# Mutating a nanobody against 3-aminobutyryl-CoA ammonia lyase

The target is 3-aminobutyryl-CoA ammonia lyase from Eubacteriales.

Target sequence: MSEQSVTFRYRMSDRDVFYGGGVVNGARSITLANEAANRLMAKVFQNTGHCIEVRKVRLYEPCFAGDYMEFMARVRKMEGNRAVLEVRSFKIIEVPENPPYPSSIDVLPEPLLSTVVQFVYETY

Starting nanobody (numbered sequentially, without an antibody scheme): EVQLVESGGGLVQAGGSLRLSCVASGITVSKSPMAWYRQPPGNERDWVATISGDFTVYADSVKGRFTVSRDNAKNTLYLQMNSLEPEDTATYYCWDIKNRIWGQGTLVTVSS

Folding the sequences together gives this model.
Amino acid sequence: MSEQSVTFRYRMSDRDVFYGGGVVNGARSITLANEAANRLMAKVFQNTGHCIEVRKVRLYEPCFAGDYMEFMARVRKMEGNRAVLEVRSFKIIEVPENPPYPSSIDVLPEPLLSTVVQFVYETY
Amino acid sequence: EVQLVESGGGLVQAGGSLRLSCVASGITVSKSPMAWYRQPPGNERDWVATISGDFTVYADSVKGRFTVSRDNAKNTLYLQMNSLEPEDTATYYCWDIKNRIWGQGTLVTVSS
Repeated sequence: MSEQSVTFRYRMSDRDVFYGGGVVNGARSITLANEAANRLMAKVFQNTGHCIEVRKVRLYEPCFAGDYMEFMARVRKMEGNRAVLEVRSFKIIEVPENPPYPSSIDVLPEPLLSTVVQFVYETY
Repeated sequence: EVQLVESGGGLVQAGGSLRLSCVASGITVSKSPMAWYRQPPGNERDWVATISGDFTVYADSVKGRFTVSRDNAKNTLYLQMNSLEPEDTATYYCWDIKNRIWGQGTLVTVSS
């Protein structure tokens, strides 16, 4: 049985990074997670509603400019007209630490969990 | 004028199956986001499943055992419950998400 969710992929760029080191700003990751949540709201409820709470933010594996991320949103729980959505992000392709070429990338053998966020929406 | 009437509850042995129905009037089930909830004795209502268009989502506790569906000709929402466990004992309600209307509920008792 397939799980009902919304996914999208996003390549982190220099505009997503924090000062120095190429590390992507955690706030940017949360913004992208919220986009996945909005898409899920539209699909499940035919209405994006509005977000009333962001909670349980966990930042695990950091990401860098050039990394490819996958964001997956699912409905975790419903309470009346409120939806608790959970978005997980995963690093699926990374720029190697010591690349043999400037354009080198590594396809990871398994996705690395990067961000987990819960969003609470009022649906109608 | 929206009304939801659940039926099909009863006593069933653990491991058994049961299909609940929710007959709607005042709305078109195929065009409305709908949900099933349950209220175990002495507890709050817990979300079970939601159906909207072609999408279905389930609470983790019922995935793989419960299936929500509908019959548009009968304007009826269904909950097929398989592999029932005593922990599934509850009053089951259908819920019209958009209009915020509950049915009156149907009791399901799962004995060991």

All structures and binding outcomes here are computed predictions, with no affinity measurements behind them.

## 1. p.Pro33Met and p.Val57Trp

The mutant carrying p.Pro33Met in CDR1 and p.Val57Trp in CDR2 is predicted to bind worse than the starting nanobody, which remains the current lead. Originally, Pro33 rests against target Phe45 and Tyr124, and Val57 against target Gln4 and Val75. The larger replacements may crowd these sites, but the mutant cannot be placed reliably enough to tell.

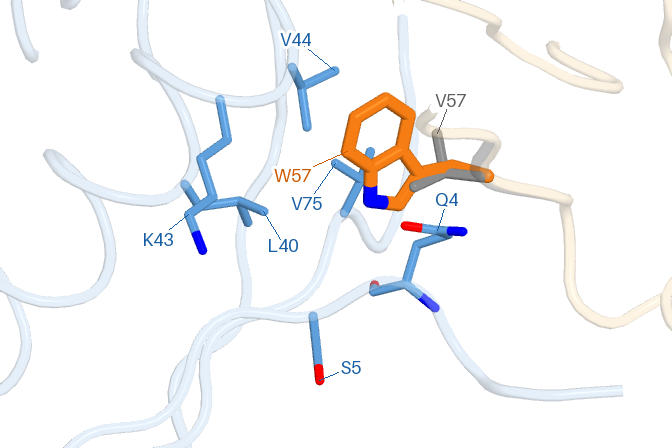
Mutation p.Val57Trp is overlaid on the earlier pose near target Gln4, Val44 and Val75, with the old side chain gray, the new one orange and target residues blue. Only one of the repeated predictions is pictured each time, with dashes for its possible hydrogen bonds; the discussion ignores those that don't recur across predictions.

## 2. p.Pro33Val

On its own, p.Pro33Val is predicted to boost binding, and this mutant becomes the current lead. Valine touches target Phe45 and Tyr124 just as proline does. A compact hydrophobic side chain is a reasonable partner for these aromatic rings, though the unchanged contacts do not explain the gain.

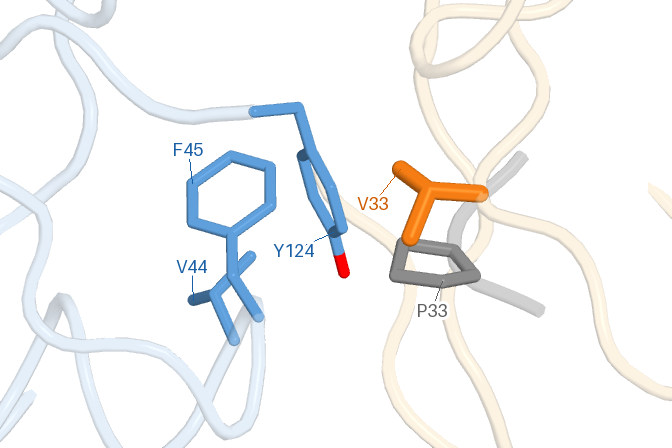
Mutation p.Pro33Val is shown with target Val44, Phe45 and Tyr124.

## 3. p.Gly53Lys and p.Thr56Ala

Together, p.Gly53Lys and p.Thr56Ala in CDR2 are predicted to stabilize the complex, and both are kept. Lys53 grazes target Gln46, where glycine has no steady partner. Ala56 trades threonine's faint contacts with target Ser2, Glu3 and Gln4 for packing against target Met1. Binder Ser52 gains a hydrogen bond to the target Lys43 backbone, and binder Phe55 reaches target Leu40. The loop may seat better, but neither mutation can be credited alone.

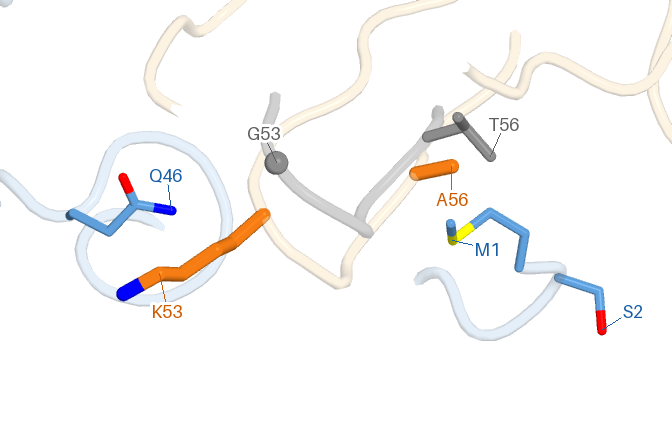
Mutations p.Thr56Ala and p.Gly53Lys appear with target Met1, Ser2 and Gln46.

## 4. p.Tyr58His, p.Trp95Thr and p.Lys98Glu

The combination of p.Tyr58His, p.Trp95Thr and p.Lys98Glu is computed to be roughly neutral, so the current lead stands. In CDR2, position 58 switches from target Gln4 to Ser2. In CDR3, Thr95 loses tryptophan's marginal contact with target Gly80, while Glu98 meets target Tyr124 as lysine does. New packing elsewhere, on target Val44 and Gln46, may offset the loss of binder Tyr37's hydrogen bond to the target Gly80 backbone.

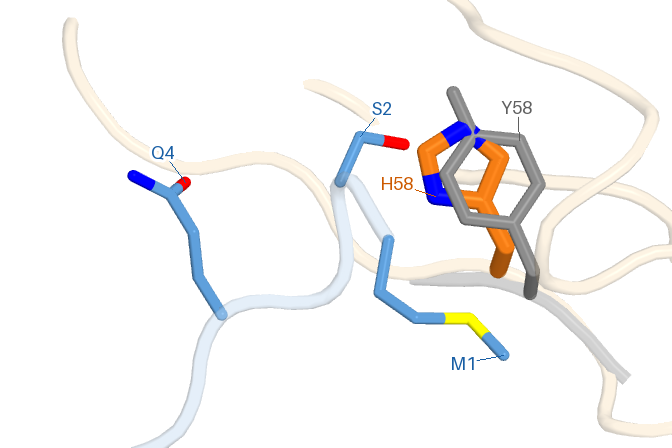
Mutation p.Tyr58His is drawn beside target Met1, Ser2 and Gln4.

## 5. p.Lys31Ser, p.Ser52Asn and p.Ile97Phe

With p.Lys31Ser, p.Ser52Asn and p.Ile97Phe, one in each CDR, the mutant is superior by the score and becomes the current lead. Ser31 hydrogen-bonds through its backbone to target Gln46, whereas lysine has no lasting contact. Asn52 keeps serine's bond to the target Lys43 backbone, drops the one to target Val44 and adds one to target Gln46. Phe97 retains target Phe45 and Tyr124 and exchanges target Asn81 for Met78.

An amide pairing with glutamine and a ring among greasy side chains both make chemical sense, although their effects are not separated. The gain comes despite losing binder Tyr37's bond to target Gly80.

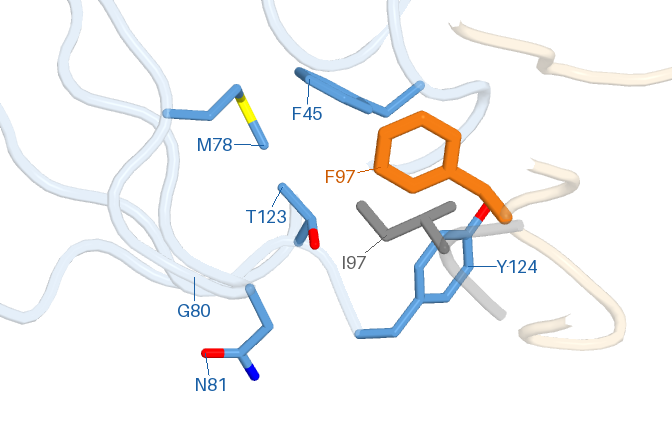
Mutation p.Ile97Phe sits among target Phe45, Met78, Asn81 and Tyr124.

## 6. p.Tyr58Val and p.Phe97Leu

Introducing p.Tyr58Val and p.Phe97Leu is predicted to diminish binding, and neither is kept. Tyr58 lies along target Met1, Ser2 and Glu3, hydrogen-bonding to that segment, whereas valine only brushes target Gln4. Leu97 holds target Phe45 but swaps target Met78 and Tyr124 for Asn81. The nanobody also shifts, suggesting that one or both rings help set its position.

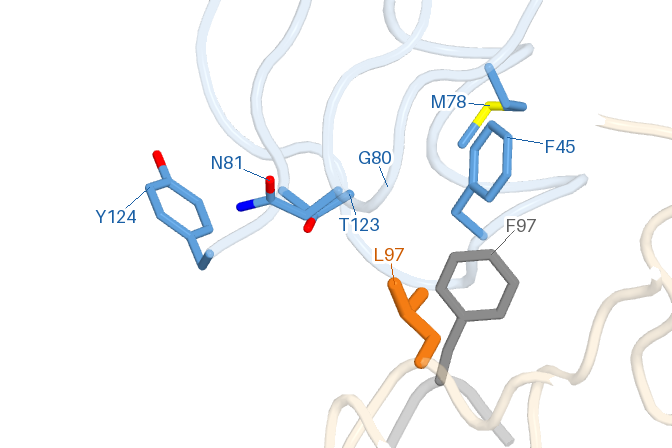
Mutation p.Phe97Leu is shown with target Phe45, Met78, Asn81 and Tyr124.

## 7. p.Ala56Leu

The single mutation p.Ala56Leu is predicted to destabilize the complex greatly and is discarded. Leucine still touches target Met1, but the hydrogen bonds from alanine's backbone to target Gln4 disappear. Binder Ser31 and Asn52 also lose their bonds to target Gln46. Position 56 probably needs a small side chain so that its backbone can approach the target.

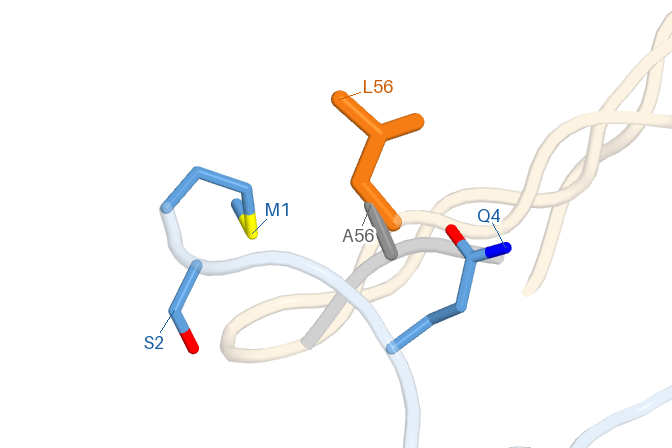
Mutation p.Ala56Leu appears beside target Met1, Ser2 and Gln4.

## 8. p.Phe55Asp and p.Ala56His

Pairing p.Phe55Asp with p.Ala56His is computed to be highly unfavorable, leaving the current lead in place. Phe55 spans target Gln4, Ser5, Val6, Leu40, Lys43 and Val44. Aspartate reaches only target Gln4 and Lys43, forming a salt bridge with the latter. His56 keeps just part of alanine's hydrogen bonding to target Gln4. The salt bridge seems a poor exchange for broad hydrophobic packing, though histidine's bulk may contribute.

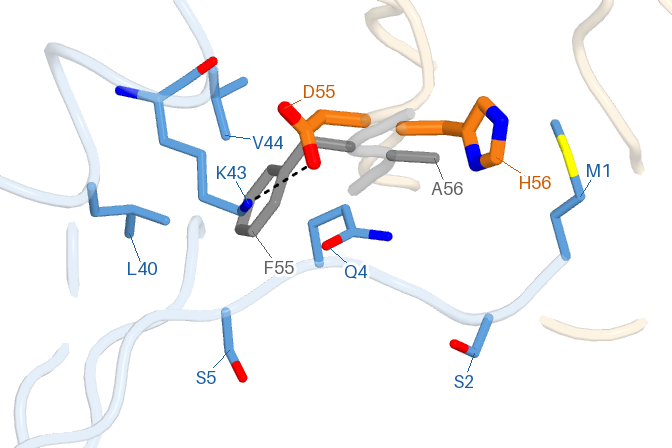
Mutations p.Phe55Asp and p.Ala56His are drawn with target Met1, Gln4, Leu40, Lys43 and Val44.

## 9. p.Asp54Leu and p.Tyr58Gly

A mutant with p.Asp54Leu and p.Tyr58Gly in CDR2 is predicted to bind far worse and is set aside. Leu54 loses aspartate's backbone hydrogen bond to target Gln4. Gly58 makes only glancing contact with target Met1, giving up tyrosine's hold on the target's N-terminus, and the nanobody moves. Removing the ring and adding flexibility plausibly loosens this edge of the interface.

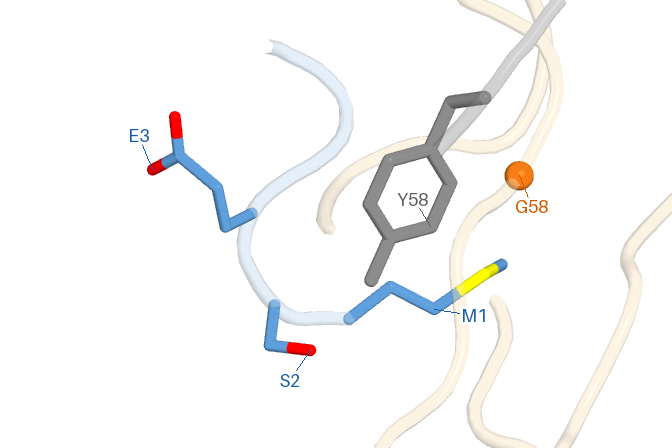
Mutation p.Tyr58Gly is shown beside target Met1, Ser2 and Glu3.

## 10. p.Asp54Trp and p.Phe97Leu

Combining p.Asp54Trp and p.Phe97Leu gives a mutant that is inferior by the score, so the current lead stays. Trp54 leans on target Gln46 but lacks the backbone bond to target Gln4. Leu97 again exchanges target Met78 and Tyr124 for Asn81, and the binding position changes. The resemblance to mutant 6 casts suspicion on leucine without isolating it.

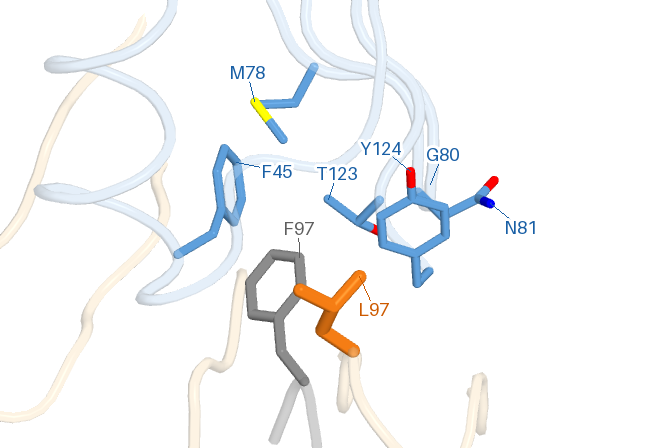
Mutation p.Phe97Leu lies near target Phe45, Met78, Asn81 and Tyr124.

## 11. p.Phe55Leu and p.Val57Pro

Jointly, p.Phe55Leu and p.Val57Pro are predicted to diminish binding sharply, and both are dropped. In the current lead, Phe55 covers the patch around target Leu40, and Val57 touches target Val44 and Val75. No dependable arrangement emerges for the mutant. Leucine may cover too little surface, or proline may distort the CDR2 backbone.

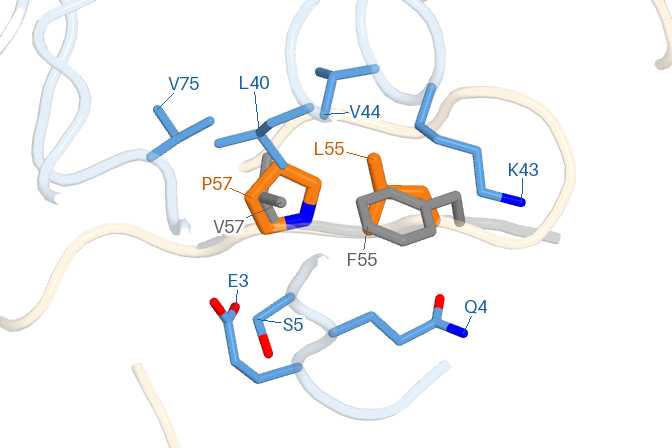
Mutations p.Phe55Leu and p.Val57Pro are overlaid on the earlier pose near target Gln4, Leu40, Val44 and Val75.

## 12. p.Val33Pro and p.Met34Leu

In CDR1, p.Val33Pro with p.Met34Leu is computed to be favorable, making this mutant the current lead. The restored proline touches target Phe45 and Gln46 as valine does, and neither residue at 34 steadily contacts the target. Binder Lys63 gains a salt bridge to target Glu3, while binder Lys98 hydrogen-bonds to target Gln46 and meets target Tyr124.

An indirect adjustment of the loops is plausible. Since mutant 2 favors valine, the preference at 33 may depend on its surroundings, or Leu34 may outweigh a cost of proline.

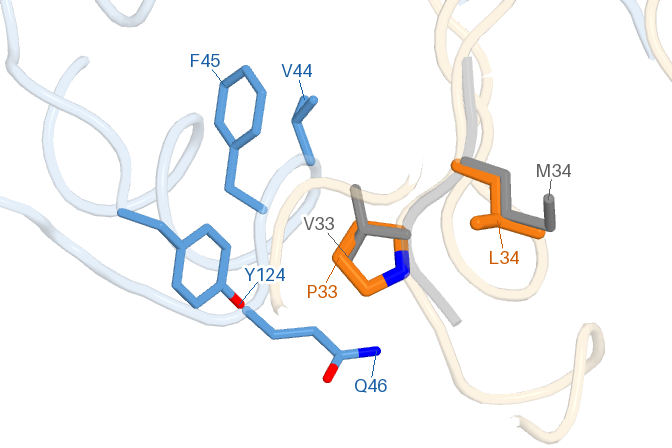
Mutations p.Val33Pro and p.Met34Leu appear with target Val44, Phe45, Gln46 and Tyr124.

## 13. p.Thr50Leu and p.Phe97Gln

The pair p.Thr50Leu and p.Phe97Gln is predicted to destabilize the complex and is not carried forward. CDR2 position 50 moves from target Val44 to Phe45 and Met78. Gln97 leaves phenylalanine's hydrophobic partners to touch target Asn81 and hydrogen-bond to target Thr123. These gains apparently fail to repay the lost ring packing and the lost hydrogen bond from binder Ser31 to target Gln46.

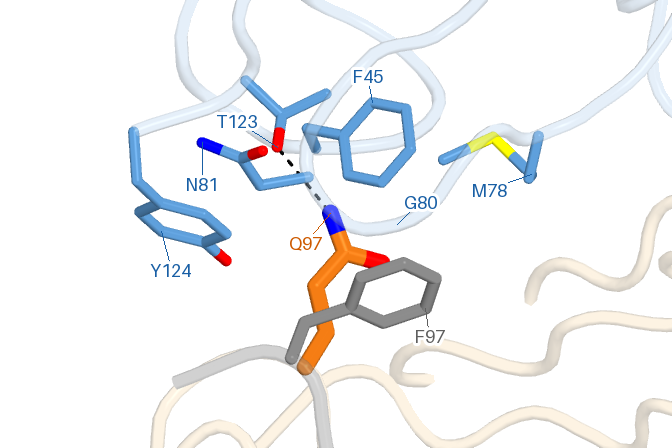
Mutation p.Phe97Gln, with the old binder overlaid on the new pose, is shown near target Phe45, Met78, Asn81 and Thr123.

## 14. p.Ser31Glu

Mutation p.Ser31Glu is predicted to leave binding about the same, and serine stays. Both residues hydrogen-bond to target Gln46 through their backbone, which probably explains why a longer, charged side chain matters so little.

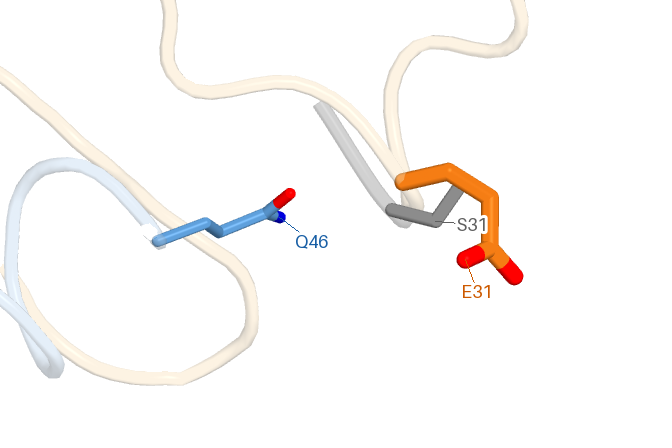
Mutation p.Ser31Glu is drawn beside target Gln46.

## 15. p.Ala56Thr and p.Arg100Phe

The mutant bearing p.Ala56Thr and p.Arg100Phe is far inferior by the score and is rejected. Ala56 bonds to target Gln4, and Arg100 in CDR3 to the target Tyr124 backbone, but neither replacement keeps a steady contact. Binder Ile51, Asp54 and Tyr58 also lose contacts with the target's N-terminus. Threonine may be too bulky, echoing mutant 7, and a phenyl ring cannot replace arginine as a hydrogen-bond donor.

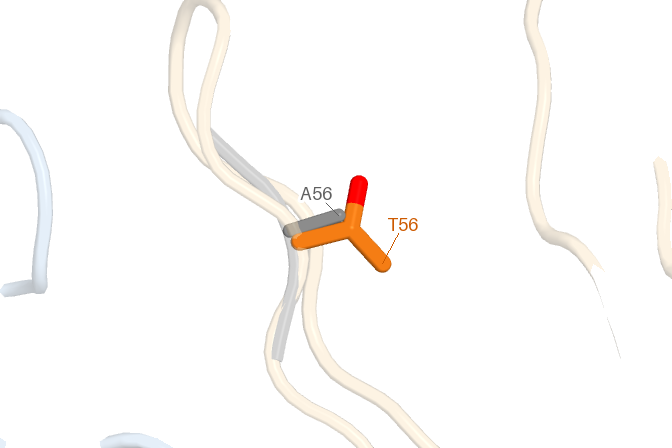
Mutation p.Ala56Thr is shown with the old binder overlaid on the new pose and no target residue near enough to draw.

## 16. p.Ser31Asn and p.Arg100Leu

With p.Ser31Asn and p.Arg100Leu, the nanobody is predicted to bind worse, so the current lead holds. Asn31 preserves the backbone bond to target Gln46, while Leu100 loses arginine's bond to target Tyr124. Given the tolerance at 31 in mutant 14, removing arginine is the likelier cause.

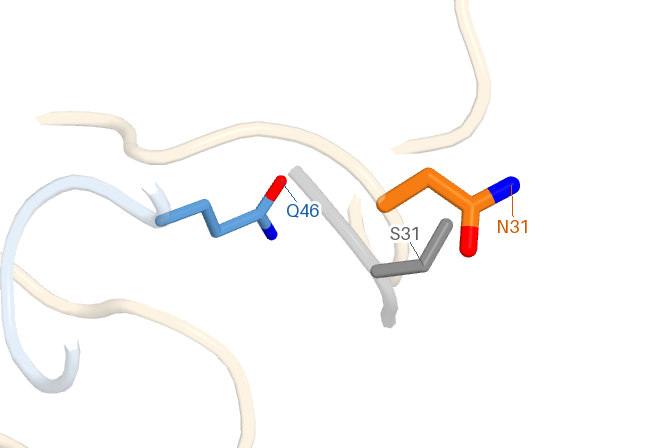
Mutation p.Ser31Asn appears next to target Gln46.

## 17. p.Ser32Asn, p.Asn52Arg and p.Phe55Leu

The set p.Ser32Asn, p.Asn52Arg and p.Phe55Leu is computed to be strongly unfavorable and is discarded. Ser32 in CDR1 only skims target Gln46, whereas Asn52 bonds to target Lys43 and Gln46 and Phe55 packs broadly nearby. The mutant's placement is too uncertain to yield contacts. Arginine may be too long for asparagine's site, and Leu55 is suspect from mutant 11.

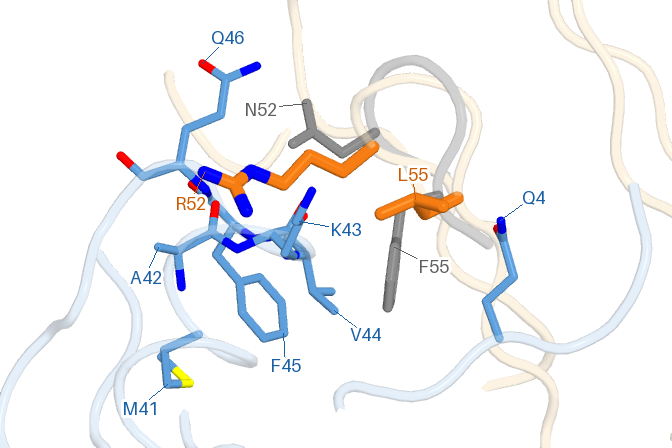
Mutations p.Asn52Arg and p.Phe55Leu are overlaid on the earlier pose near target Gln4, Lys43, Val44 and Gln46.

## 18. p.Asn52Ser and p.Lys98Asp

Together, p.Asn52Ser and p.Lys98Asp are predicted to diminish binding substantially, and neither is adopted. Ser52 bonds to the backbone of target Lys43 and Val44 but lacks asparagine's reach to target Gln46. Asp98 loses lysine's contacts with target Gln46 and Tyr124. Both shorter side chains thus give up hydrogen bonds to the same glutamine, a plausible source of the penalty.

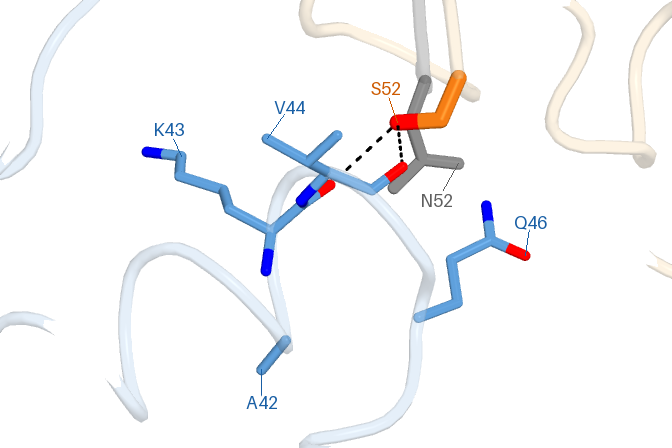
Mutation p.Asn52Ser is shown with target Ala42, Lys43, Val44 and Gln46.

## 19. p.Pro33Trp and p.Phe55Ser

Introducing p.Pro33Trp and p.Phe55Ser is predicted to destabilize the complex severely, so the current lead is retained. The mutant has no trustworthy modelled position. Tryptophan may overfill proline's place against target Phe45 and Gln46, while serine is probably too small and polar for phenylalanine's patch around target Val6, Leu40 and Val44.

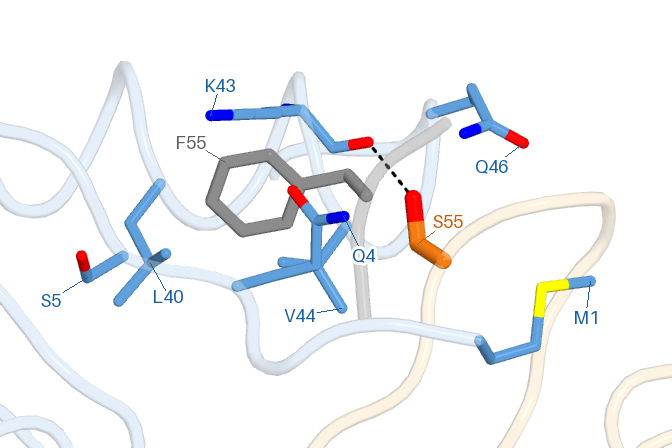
Mutation p.Phe55Ser is drawn with target Gln4, Leu40, Lys43 and Val44.

## The resulting design

Mutant 12 is the best overall and is predicted to bind far better than the starting nanobody, with moderate confidence in its modelled interface. It carries p.Lys31Ser, p.Met34Leu, p.Ser52Asn, p.Gly53Lys, p.Thr56Ala and p.Ile97Phe.

Final sequence: EVQLVESGGGLVQAGGSLRLSCVASGITVSSSPLAWYRQPPGNERDWVATINKDFAVYADSVKGRFTVSRDNAKNTLYLQMNSLEPEDTATYYCWDFKNRIWGQGTLVTVSS

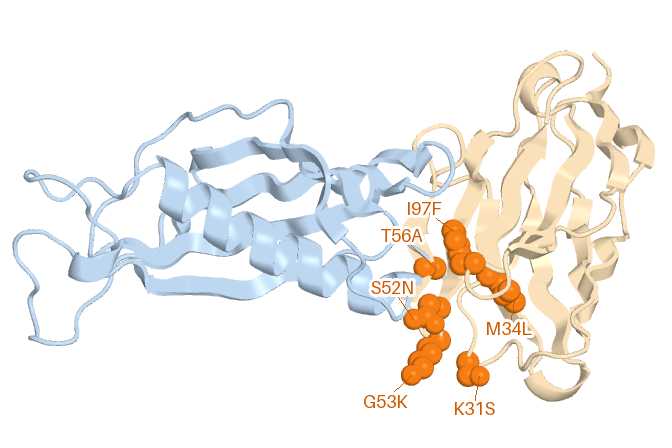
The final complex shows the target in pale blue and the binder in pale orange, with side chains that differ from the start as orange spheres.

## What this target wants from a binder

The predictions favor an interface carried largely by CDR2. Aromatic Phe55 covers the patch around target Val6, Leu40 and Val44, Tyr58 holds the target's N-terminus, and small Ala56 appears to let the backbone bond to target Gln4. Around target Phase45's ring, they favor compact proline or valine at binder position 33 and phenylalanine at 97, which also reaches target Met78 and Tyr124.

The favored polar contacts join binder Asn52 and Lys98 to target Gln46, and binder Arg100 to the target Tyr124 backbone. Binder position 31 works through its backbone and accepts serine or glutamate. In the framework, Trp47 rests on target Val75, Lys77 and Met78, and Asp60 pairs with target Arg74 and Arg76, though neither is tested by mutation.

The predictions most clearly disfavor bulk at binder position 56. On evidence from combined mutations, they also argue against removing the rings at 55, 58 or 97, placing large residues at 33, putting tryptophan or proline at 57, and replacing Arg100 with a hydrophobic side chain.